User: A leucine in the target's C-terminal loop sits where the helices of an 84-residue minibinder converge. The target is a GSKIP domain-containing protein from Cicadellidae.

Target sequence: MEEDQDWDAEAVAVIKDIEPHVKDIRVSSVVPASEGICLNITTLEGQDLCVLLGPSGFSLIGNVHDNVSLDKTNQVFYETPYAFLSSVSPSYVQSFGNLLIKKLNELKESNLNELNEHE

Starting binder: SPLRELQRLVRGFREGVRAFSDEMIREVVRVLEELHPLLIDAIPEEAAQMEDEEERREFLAFGEDVLEEIQELIRAAKRYLASQ

Co-folded model of the target and the binder:
């Protein structure tokens, strides 16, 4: 029984941040044995992954959607989904880097006149 | 906000810097080095247009955090490039 953490809200935030840089990301049907929430990701390369977002961070739990297929013995935990995707998806890295450069140049060319627009 | 979006992008790049090509890292650093001094001037100018004192104080504090994160990223990226 999970208590006091809104993992659904955490998952929504992660999906929103990652969605532009993958083919698909959504909540998995897998119910974790421990605290957290599982997500299915299809990378831009077409790789299907099942991951756990939990108190220890972000970790790969399966090489297919909706399935826990990996041994927990040598499980690597990433502090953020960005660190994880950077390690497994070269296309994610390129997509994020291109967006970053584009946004930085746009901000520079805007002359920084409206830095505090409402959310 | 544009400044909050910038913070998110800087943090994402910092966490994945080892995965980027050296050419991509150099380009990000170049643009950040051009942008950083512009932000130093622009943040106080935007704050001066705010009538609410609490809003102005929060914006300046947030701006300082973003400026520091950018500077730290530039330093870390240069150290990484030098080690290649």
């Amino acid at each position: 029984m999970e208590e006091d953490q809104d993992w659904d809200a955490e998952a929504v935030a992660v999906i929103k941040d990652i969605e532009p840089h993958v083919k698909d990301i959504r909540v998995s049907s897998v119910v974790p044995a421990s605290e957290g929430i599982c997500l299915n990701i299809t990378t831009l390369e077409g790789q299907d992954l099942c991951v756990l977002l939990g108190p220890s961070g972000f970790s790969l739990i399966g090489n297919v959607h909706d399935n826990v297929s990996l041994d927990k013995t040598n499980q690597v935990f990433y502090e953020t989904p960005y660190a994880f995707l950077s390690s497994v998806s070269p296309s994610y890295v390129q997509s994020f880097g291109n967006l970053l450069i584009k946004k930085l140049n746009e901000l520079k060319e805007s002359n920084l006149n409206e830095l505090n627009e409402h959310e | 906000s544009p400044l909050r979006e910038l913070q998110r992008l800087v943090r994402g790049f910092r966490e994945g810097v080892r995965a980027f090509s050296d050419e991509m890292i150099r380009e990000v650093v170049r643009v950040l080095e051009e942008l950083h001094p512009l932000l130093i001037d622009a943040i106080p100018e935007e704050a001066a247009q705010m009538e609410d004192e609490e809003e102005r104080r929060e914006f300046l504090a947030f701006g300082e955090d973003v400026l520091e994160e950018i500077q730290e990223l530039i330093r870390a990226a240069k150290r990484y490039l030098a080690s290649q």

How do they fit together?

Reply: That leucine is target Leu115. The binder's first two helices also cover a hydrophobic helical face running from target Val93 to Leu107, flanked by Lys103 and Lys108. All structures and outcomes here come from computed predictions of the interface, not from affinity measurements. Each variant is compared with the parent, the best design so far.

User: What do Ser1Tyr and Glu27Tyr do?

Reply: The modelled interface deteriorates. At the binder's tip, Tyr1 rests on target Glu117, which serine only grazes. In helix 2, Tyr27 keeps the contact with target Ile101 and hydrogen-bonds to Asn105, but binder Val28 loses Ile101. The ring may disturb its neighbour's packing.

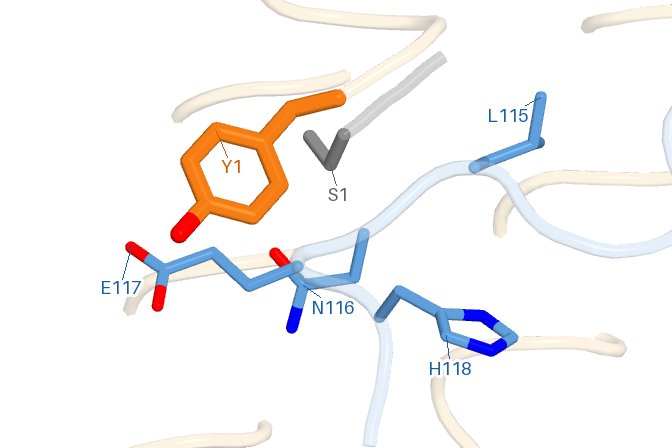
Ser1Tyr beside target Leu115 and Glu117, with the old side chain gray, the new one orange and target residues blue. Dashes in these pictures mark polar contacts in a single prediction; some don't hold up in repeat predictions, and the text doesn't count them.

User: What about Arg4Phe with Ala42Ile?

Reply: This is a predicted loss. Position 4 has no stable target contact either way. Ile42, in helix 2, extends alanine's contact with target Leu112 to Asn111 and Leu115, while binder Leu39 and Glu46 lose contacts with that loop, suggesting that the bulk displaces existing packing.

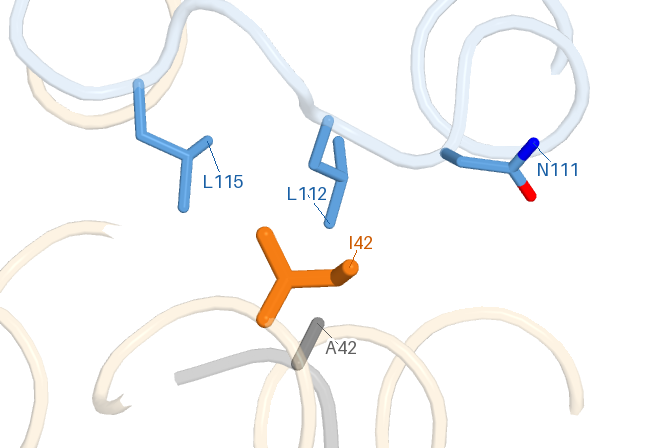
Ala42Ile with target Asn111, Leu112 and Leu115.

User: And Arg4Tyr with Glu55Lys?

Reply: The pair is predicted to be neutral. Tyr4 stays off the target, and the charge reversal in helix 3 removes only a glancing contact with target Asn116. Neither position seems to contribute much.

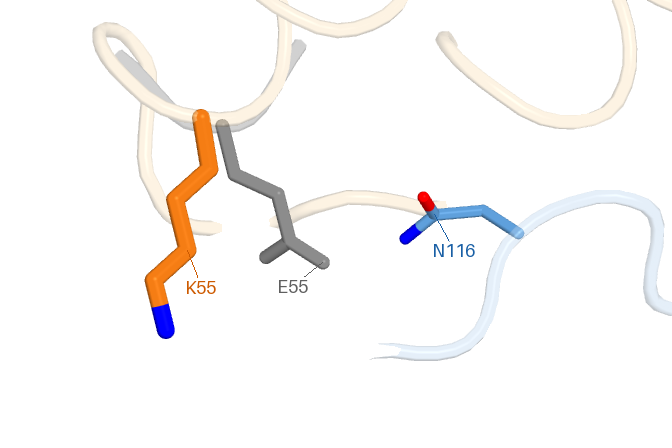
Glu55Lys near target Asn116.

User: How do Glu15Asp and Ile43Trp fare?

Reply: They are predicted to be harmless, but bring no gain. The shorter acid in helix 1 preserves the hydrogen bond to target Thr80, and Trp43 in helix 2, like isoleucine, only skims target Leu115.

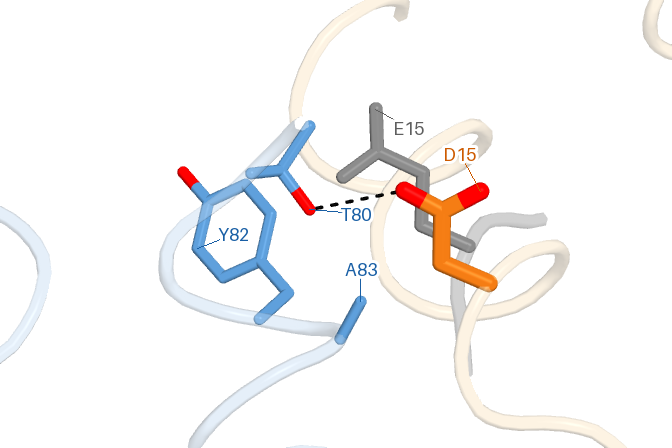
Glu15Asp with target Thr80, Tyr82 and Ala83.

User: What happens with Phe20Tyr and Glu46Asn?

Reply: The modelled interface improves, and this variant becomes the parent. In helix 2, Glu46 simply lies against target Glu114, whereas Asn46 hydrogen-bonds to the backbone of target Leu112, Glu114 and Leu115 and packs against Leu115. An amide both donates and accepts hydrogen bonds, which plausibly suits an exposed loop. Tyr20, in the binder's first connecting loop, retains target Val93 and Gly97 but loses Phe96. Neither substitution can be credited alone.

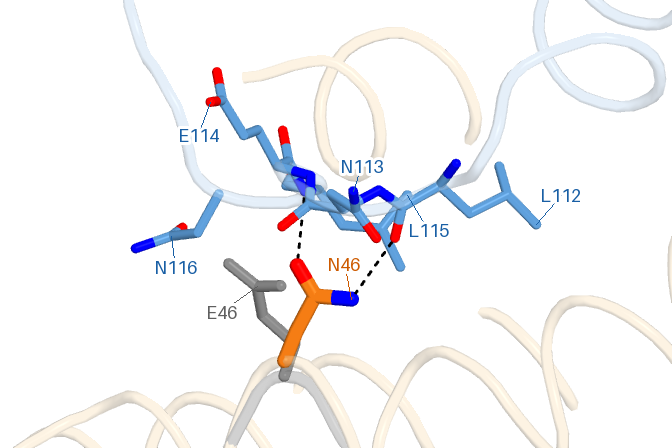
Glu46Asn beside the target loop from Leu112 to Asn116.

User: What follows from Arg8Val and Tyr20Trp?

Reply: They are predicted to be deleterious. Trp20 adds target Phe96 to tyrosine's contacts, while Val8 in helix 1 gives up arginine's faint contacts with target Asp17 and Phe96. Losing a positive charge near that acid may matter, but the contacts offer no clear explanation.

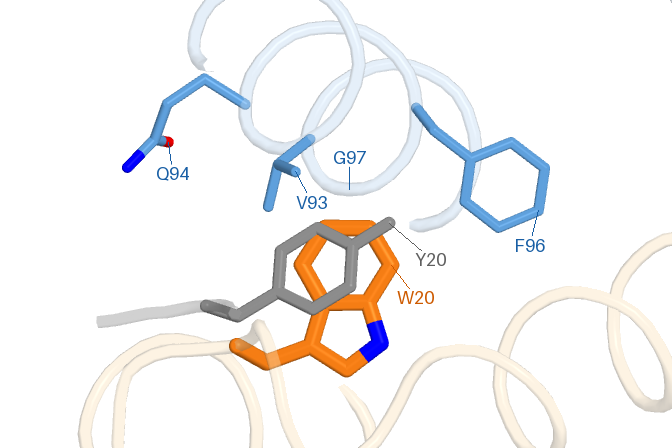
Tyr20Trp with target Val93, Phe96 and Gly97.

User: How about Ala19Gly and Leu35Met?

Reply: The result is a predicted loss. Met35 meets target Leu107 and Lys108 just as leucine does, but Gly19 lacks the methyl group that rests on target Val93. Glycine may also loosen the end of helix 1.

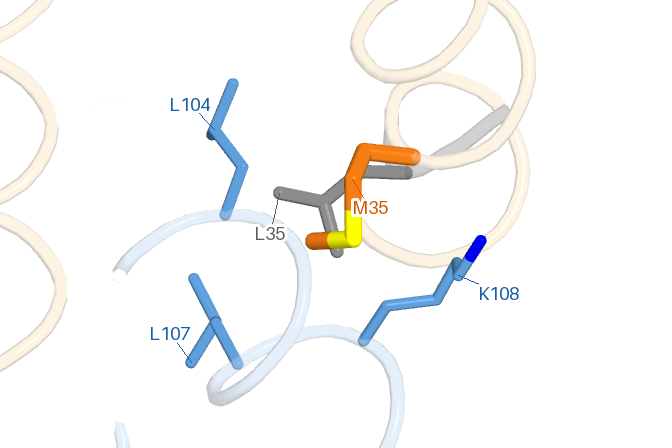
Leu35Met with target Leu104, Leu107 and Lys108.

User: And Val28Gly with Val31Ile?

Reply: These helix 2 substitutions are predicted to be harmful. Ile31 reaches beyond target Leu104 to Asn105 and Lys108, but Gly28 surrenders valine's packing against target Leu100 and Ile101. A gap over this hydrophobic face probably outweighs the added reach.

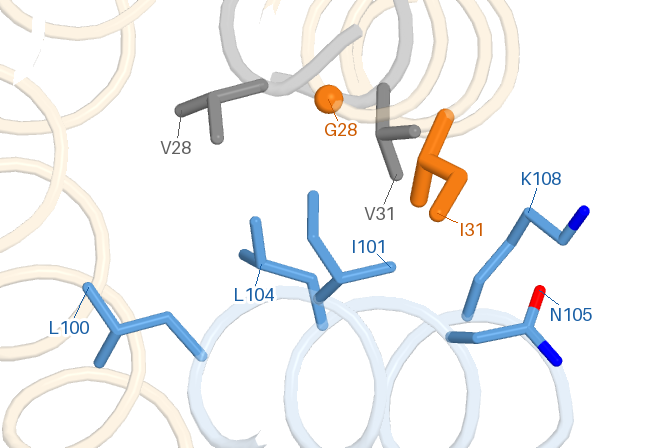
Val28Gly and Val31Ile facing target Leu100, Ile101, Leu104, Asn105 and Lys108.

User: What do Ile43Trp and Asn46Thr change?

Reply: The modelled interface holds about level, and the parent stays. Thr46 still touches target Leu115 but loses asparagine's backbone hydrogen bonds. Trp43 settles against the same leucine, which isoleucine only brushes, so extra packing may compensate.

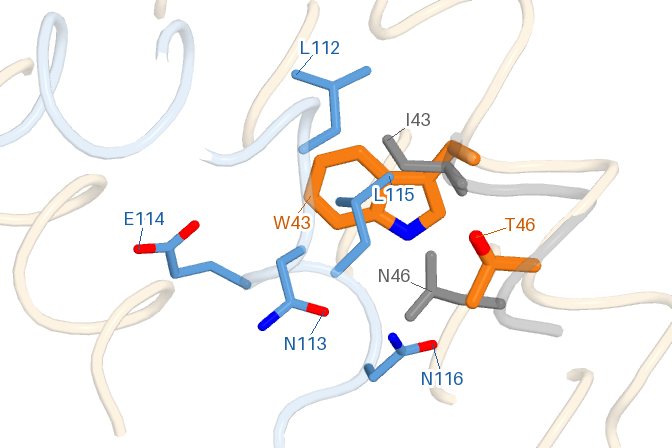
Ile43Trp and Asn46Thr along target Leu112 to Asn116.

User: What about Glu15Asn with Met24Tyr?

Reply: This variant is predicted to be neutral. Asn15 remains against target Thr80 without the hydrogen bond. Tyr24, early in helix 2, keeps methionine's contact with target Gly97 and adds a hydrogen bond to its backbone. The changes may cancel, or both may matter little.

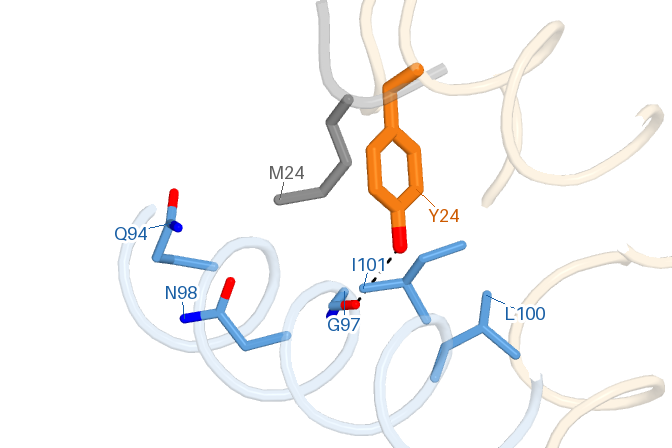
Met24Tyr with target Gln94, Gly97 and Ile101.

User: How do Glu15Ala and Val31Leu fare?

Reply: They give a predicted gain, and both are carried into the new parent. Ala15 trades the hydrogen bond to target Thr80 for packing against Tyr82 and Ala83. Where valine meets only target Leu104, Leu31 also spans Ile101, Asn105 and Lys108. A closer nonpolar fit at either site could be responsible.

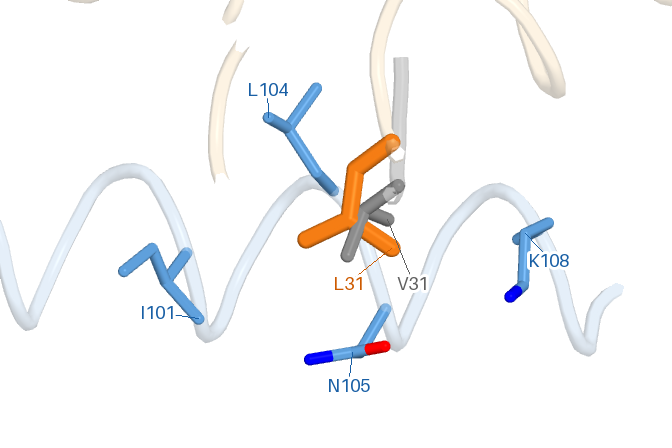
Val31Leu with target Ile101, Leu104, Asn105 and Lys108.

User: What happens with Phe13Leu and Ala15Arg?

Reply: The modelled interface deteriorates sharply. In helix 1, Leu13 keeps target Leu100 but loses the ring's contact with Gly97. Arg15 leaves target Tyr82 and Ala83 and hardly reaches Thr80. Leucine may be too short to cover the hollow a glycine leaves, and arginine too long for alanine's place.

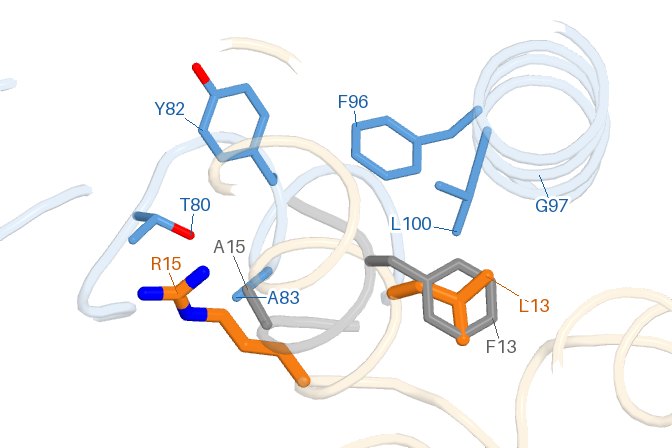
Phe13Leu and Ala15Arg with target Thr80, Tyr82, Ala83, Gly97 and Leu100.

User: And Gly16Ser with Leu31Gly?

Reply: The combination is predicted to be deleterious. Ser16, like glycine, only grazes target Ser86, though binder Ala15 loses target Tyr82. Gly31 reduces leucine's broad packing to faint contacts with target Leu104 and Lys108, which is probably the greater cost.

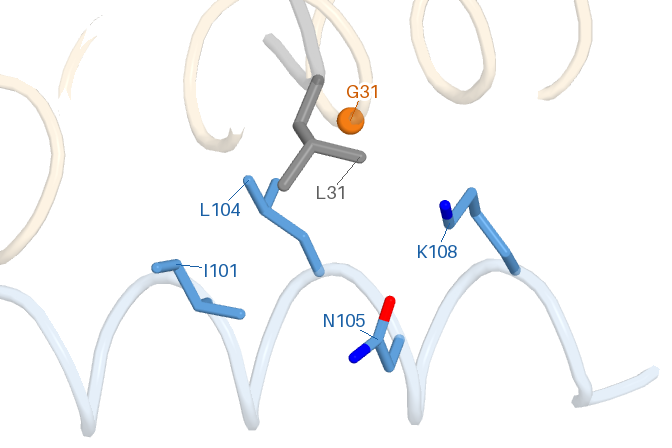
Leu31Gly opposite target Ile101, Leu104, Asn105 and Lys108.

User: What do Gly16Ala and Glu45Arg do?

Reply: They bring a predicted loss. Unlike glutamate, Arg45 in helix 2 engages the target, hydrogen-bonding to Asn113 and the backbone of Asn111. Ala16 still just skims target Ser86, and binder Ala15 again loses target Tyr82, hinting that even a small side chain at 16 shifts this patch.

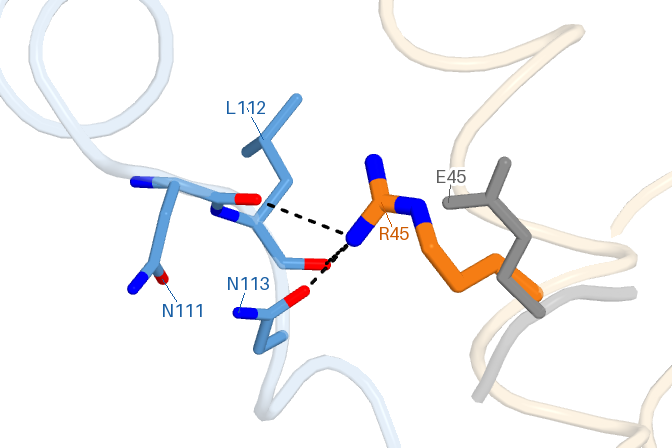
Glu45Arg with target Asn111, Leu112 and Asn113.

User: How about Gly12Phe and Asn46Val?

Reply: The predicted loss is large. Glycine in helix 1 lightly touches target Tyr82 and Phe96; Phe12 presses on Tyr92, Val93 and Phe96, while binder Ala15 and Ala19 lose contacts and Arg8 loses its salt bridge to target Asp17. The ring may wedge the helix away. Val46 lies against target Asn113 and Leu115 but cannot supply asparagine's hydrogen bonds.

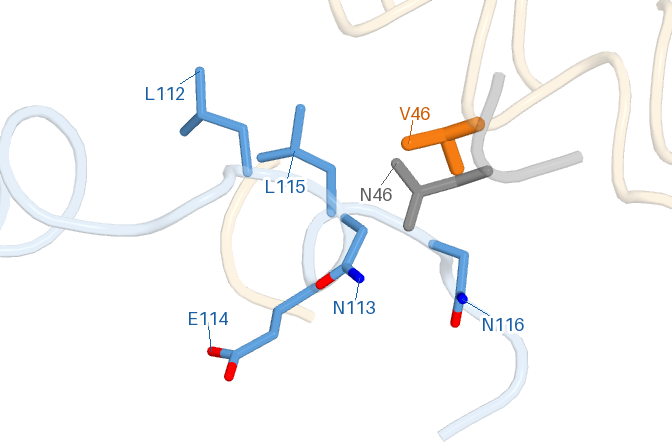
Asn46Val beside target Leu112 to Asn116.

User: What about Gly12Glu with Arg30Glu?

Reply: Together they are predicted to be harmful. Glu30 removes a positive charge near target Lys108, and Glu12 hydrogen-bonds to target Thr80 and packs against Tyr82 and Phe96. Yet binder Leu9, Phe13 and Ala15 each lose a contact, again suggesting little room at position 12.

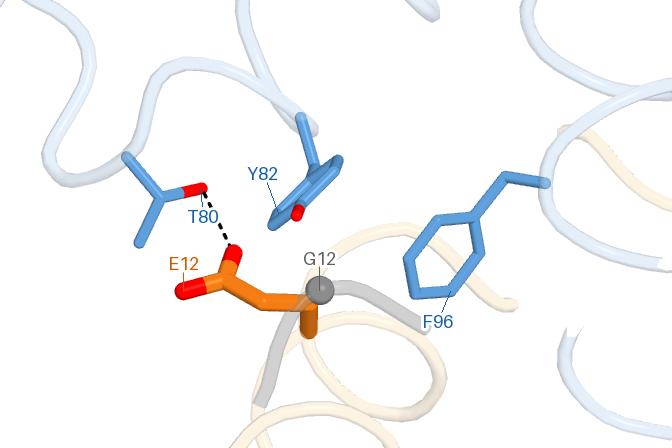
Gly12Glu with target Thr80, Tyr82 and Phe96.

User: And Leu6Val with Ala15Trp?

Reply: The modelled interface deteriorates. Val6 contacts target Leu104 instead of Leu107, and Trp15 keeps target Tyr82 but exchanges Ala83 for Thr80. Binder Pro2 and Leu3 release target Leu115, and the salt bridge to target Asp17 disappears, so helix 1 may sit differently.

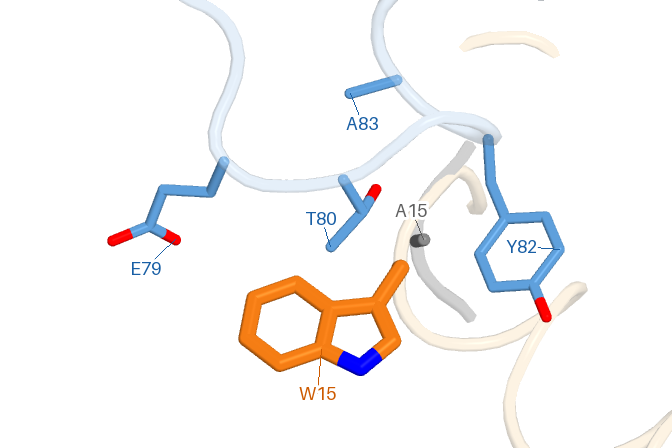
Ala15Trp with target Thr80, Tyr82 and Ala83.

User: How do Pro2Phe and Leu32Phe fare?

Reply: They are predicted to be deleterious. Phe2 adds target Leu107 and Glu114 to proline's contact with Leu115, and Phe32 reaches target Leu100 as well as Leu104. However, binder Leu3 loses its backbone hydrogen bond to target Leu115, and binder Leu9 and Phe13 lose some packing. The rings may crowd their neighbours.

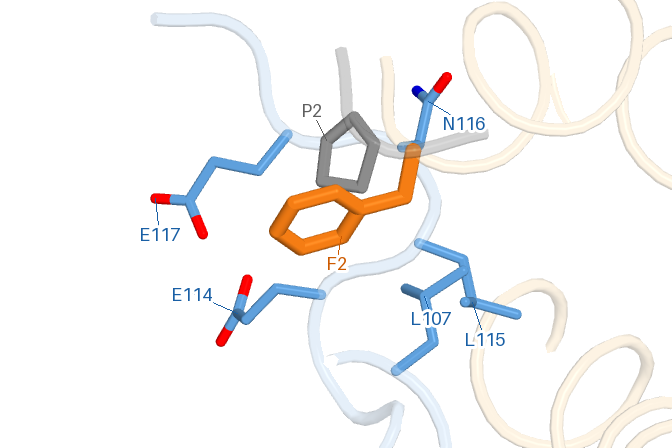
Pro2Phe with target Leu107, Glu114 and Leu115.

User: What happens with Ala15Asn and Asn46Met?

Reply: A predicted loss results. Asn15 gives up target Tyr82 and Ala83 without finding another partner. Met46 lies along target Leu112, Asn113 and Leu115, replacing hydrogen bonds with packing. Either change could account for the outcome.

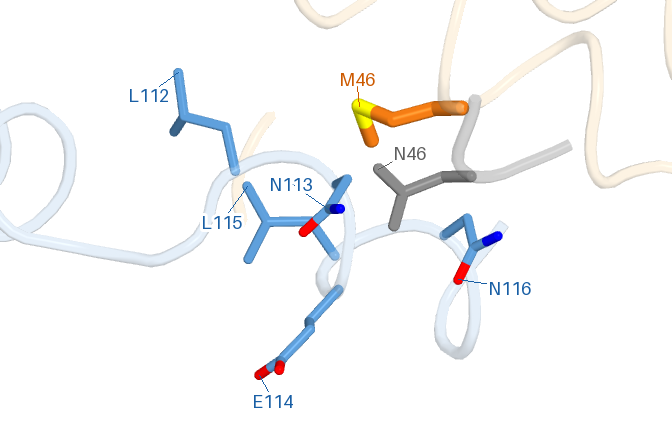
Asn46Met along target Leu112 to Asn116.

User: Which design ranks highest overall?

Reply: The parent carrying Glu15Ala, Phe20Tyr, Val31Leu and Glu46Asn does, with a confidently modelled interface and a large predicted gain over the start.

Its sequence is: SPLRELQRLVRGFRAGVRAYSDEMIREVVRLLEELHPLLIDAIPENAAQMEDEEERREFLAFGEDVLEEIQELIRAAKRYLASQ

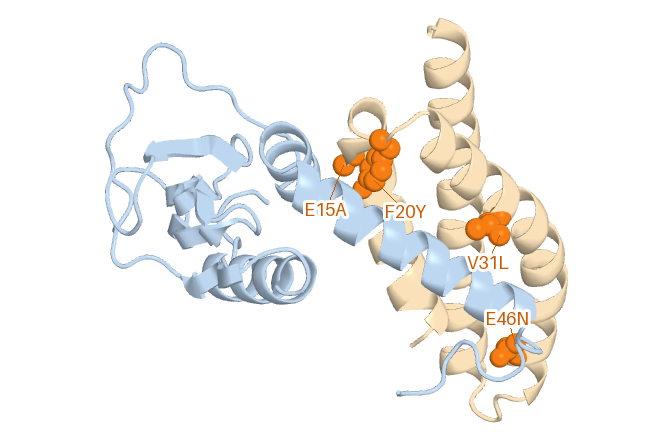
The whole final complex, with the target pale blue, the binder pale orange and side chains that differ from the start as orange spheres.

User: What does this target want from a binder?

Reply: The predictions favor continuous hydrophobic cover of the target helix, supplied by binder Leu6, Leu9, Phe13, Tyr20, Met24, Val28, Leu31, Leu32 and Leu35. At the edges, binder Glu5, Arg8 and Glu34 pair with target Lys103, Asp17 and Lys108, respectively. For the loop around target Leu115, they favor nonpolar neighbours and an asparagine at binder position 46 to bond with its backbone, although threonine is tolerated alongside Trp43.

Where helix 1 passes target Tyr82, Ser86 and Val93, they favor small residues: glycine at 12 and 16, alanine at 15 and 19. They disfavor bulk at 12 and 15, glycine at 19, 28 or 31, and larger side chains that gain contacts at their neighbours' expense. Because the substitutions come in pairs, each single-position preference remains an inference.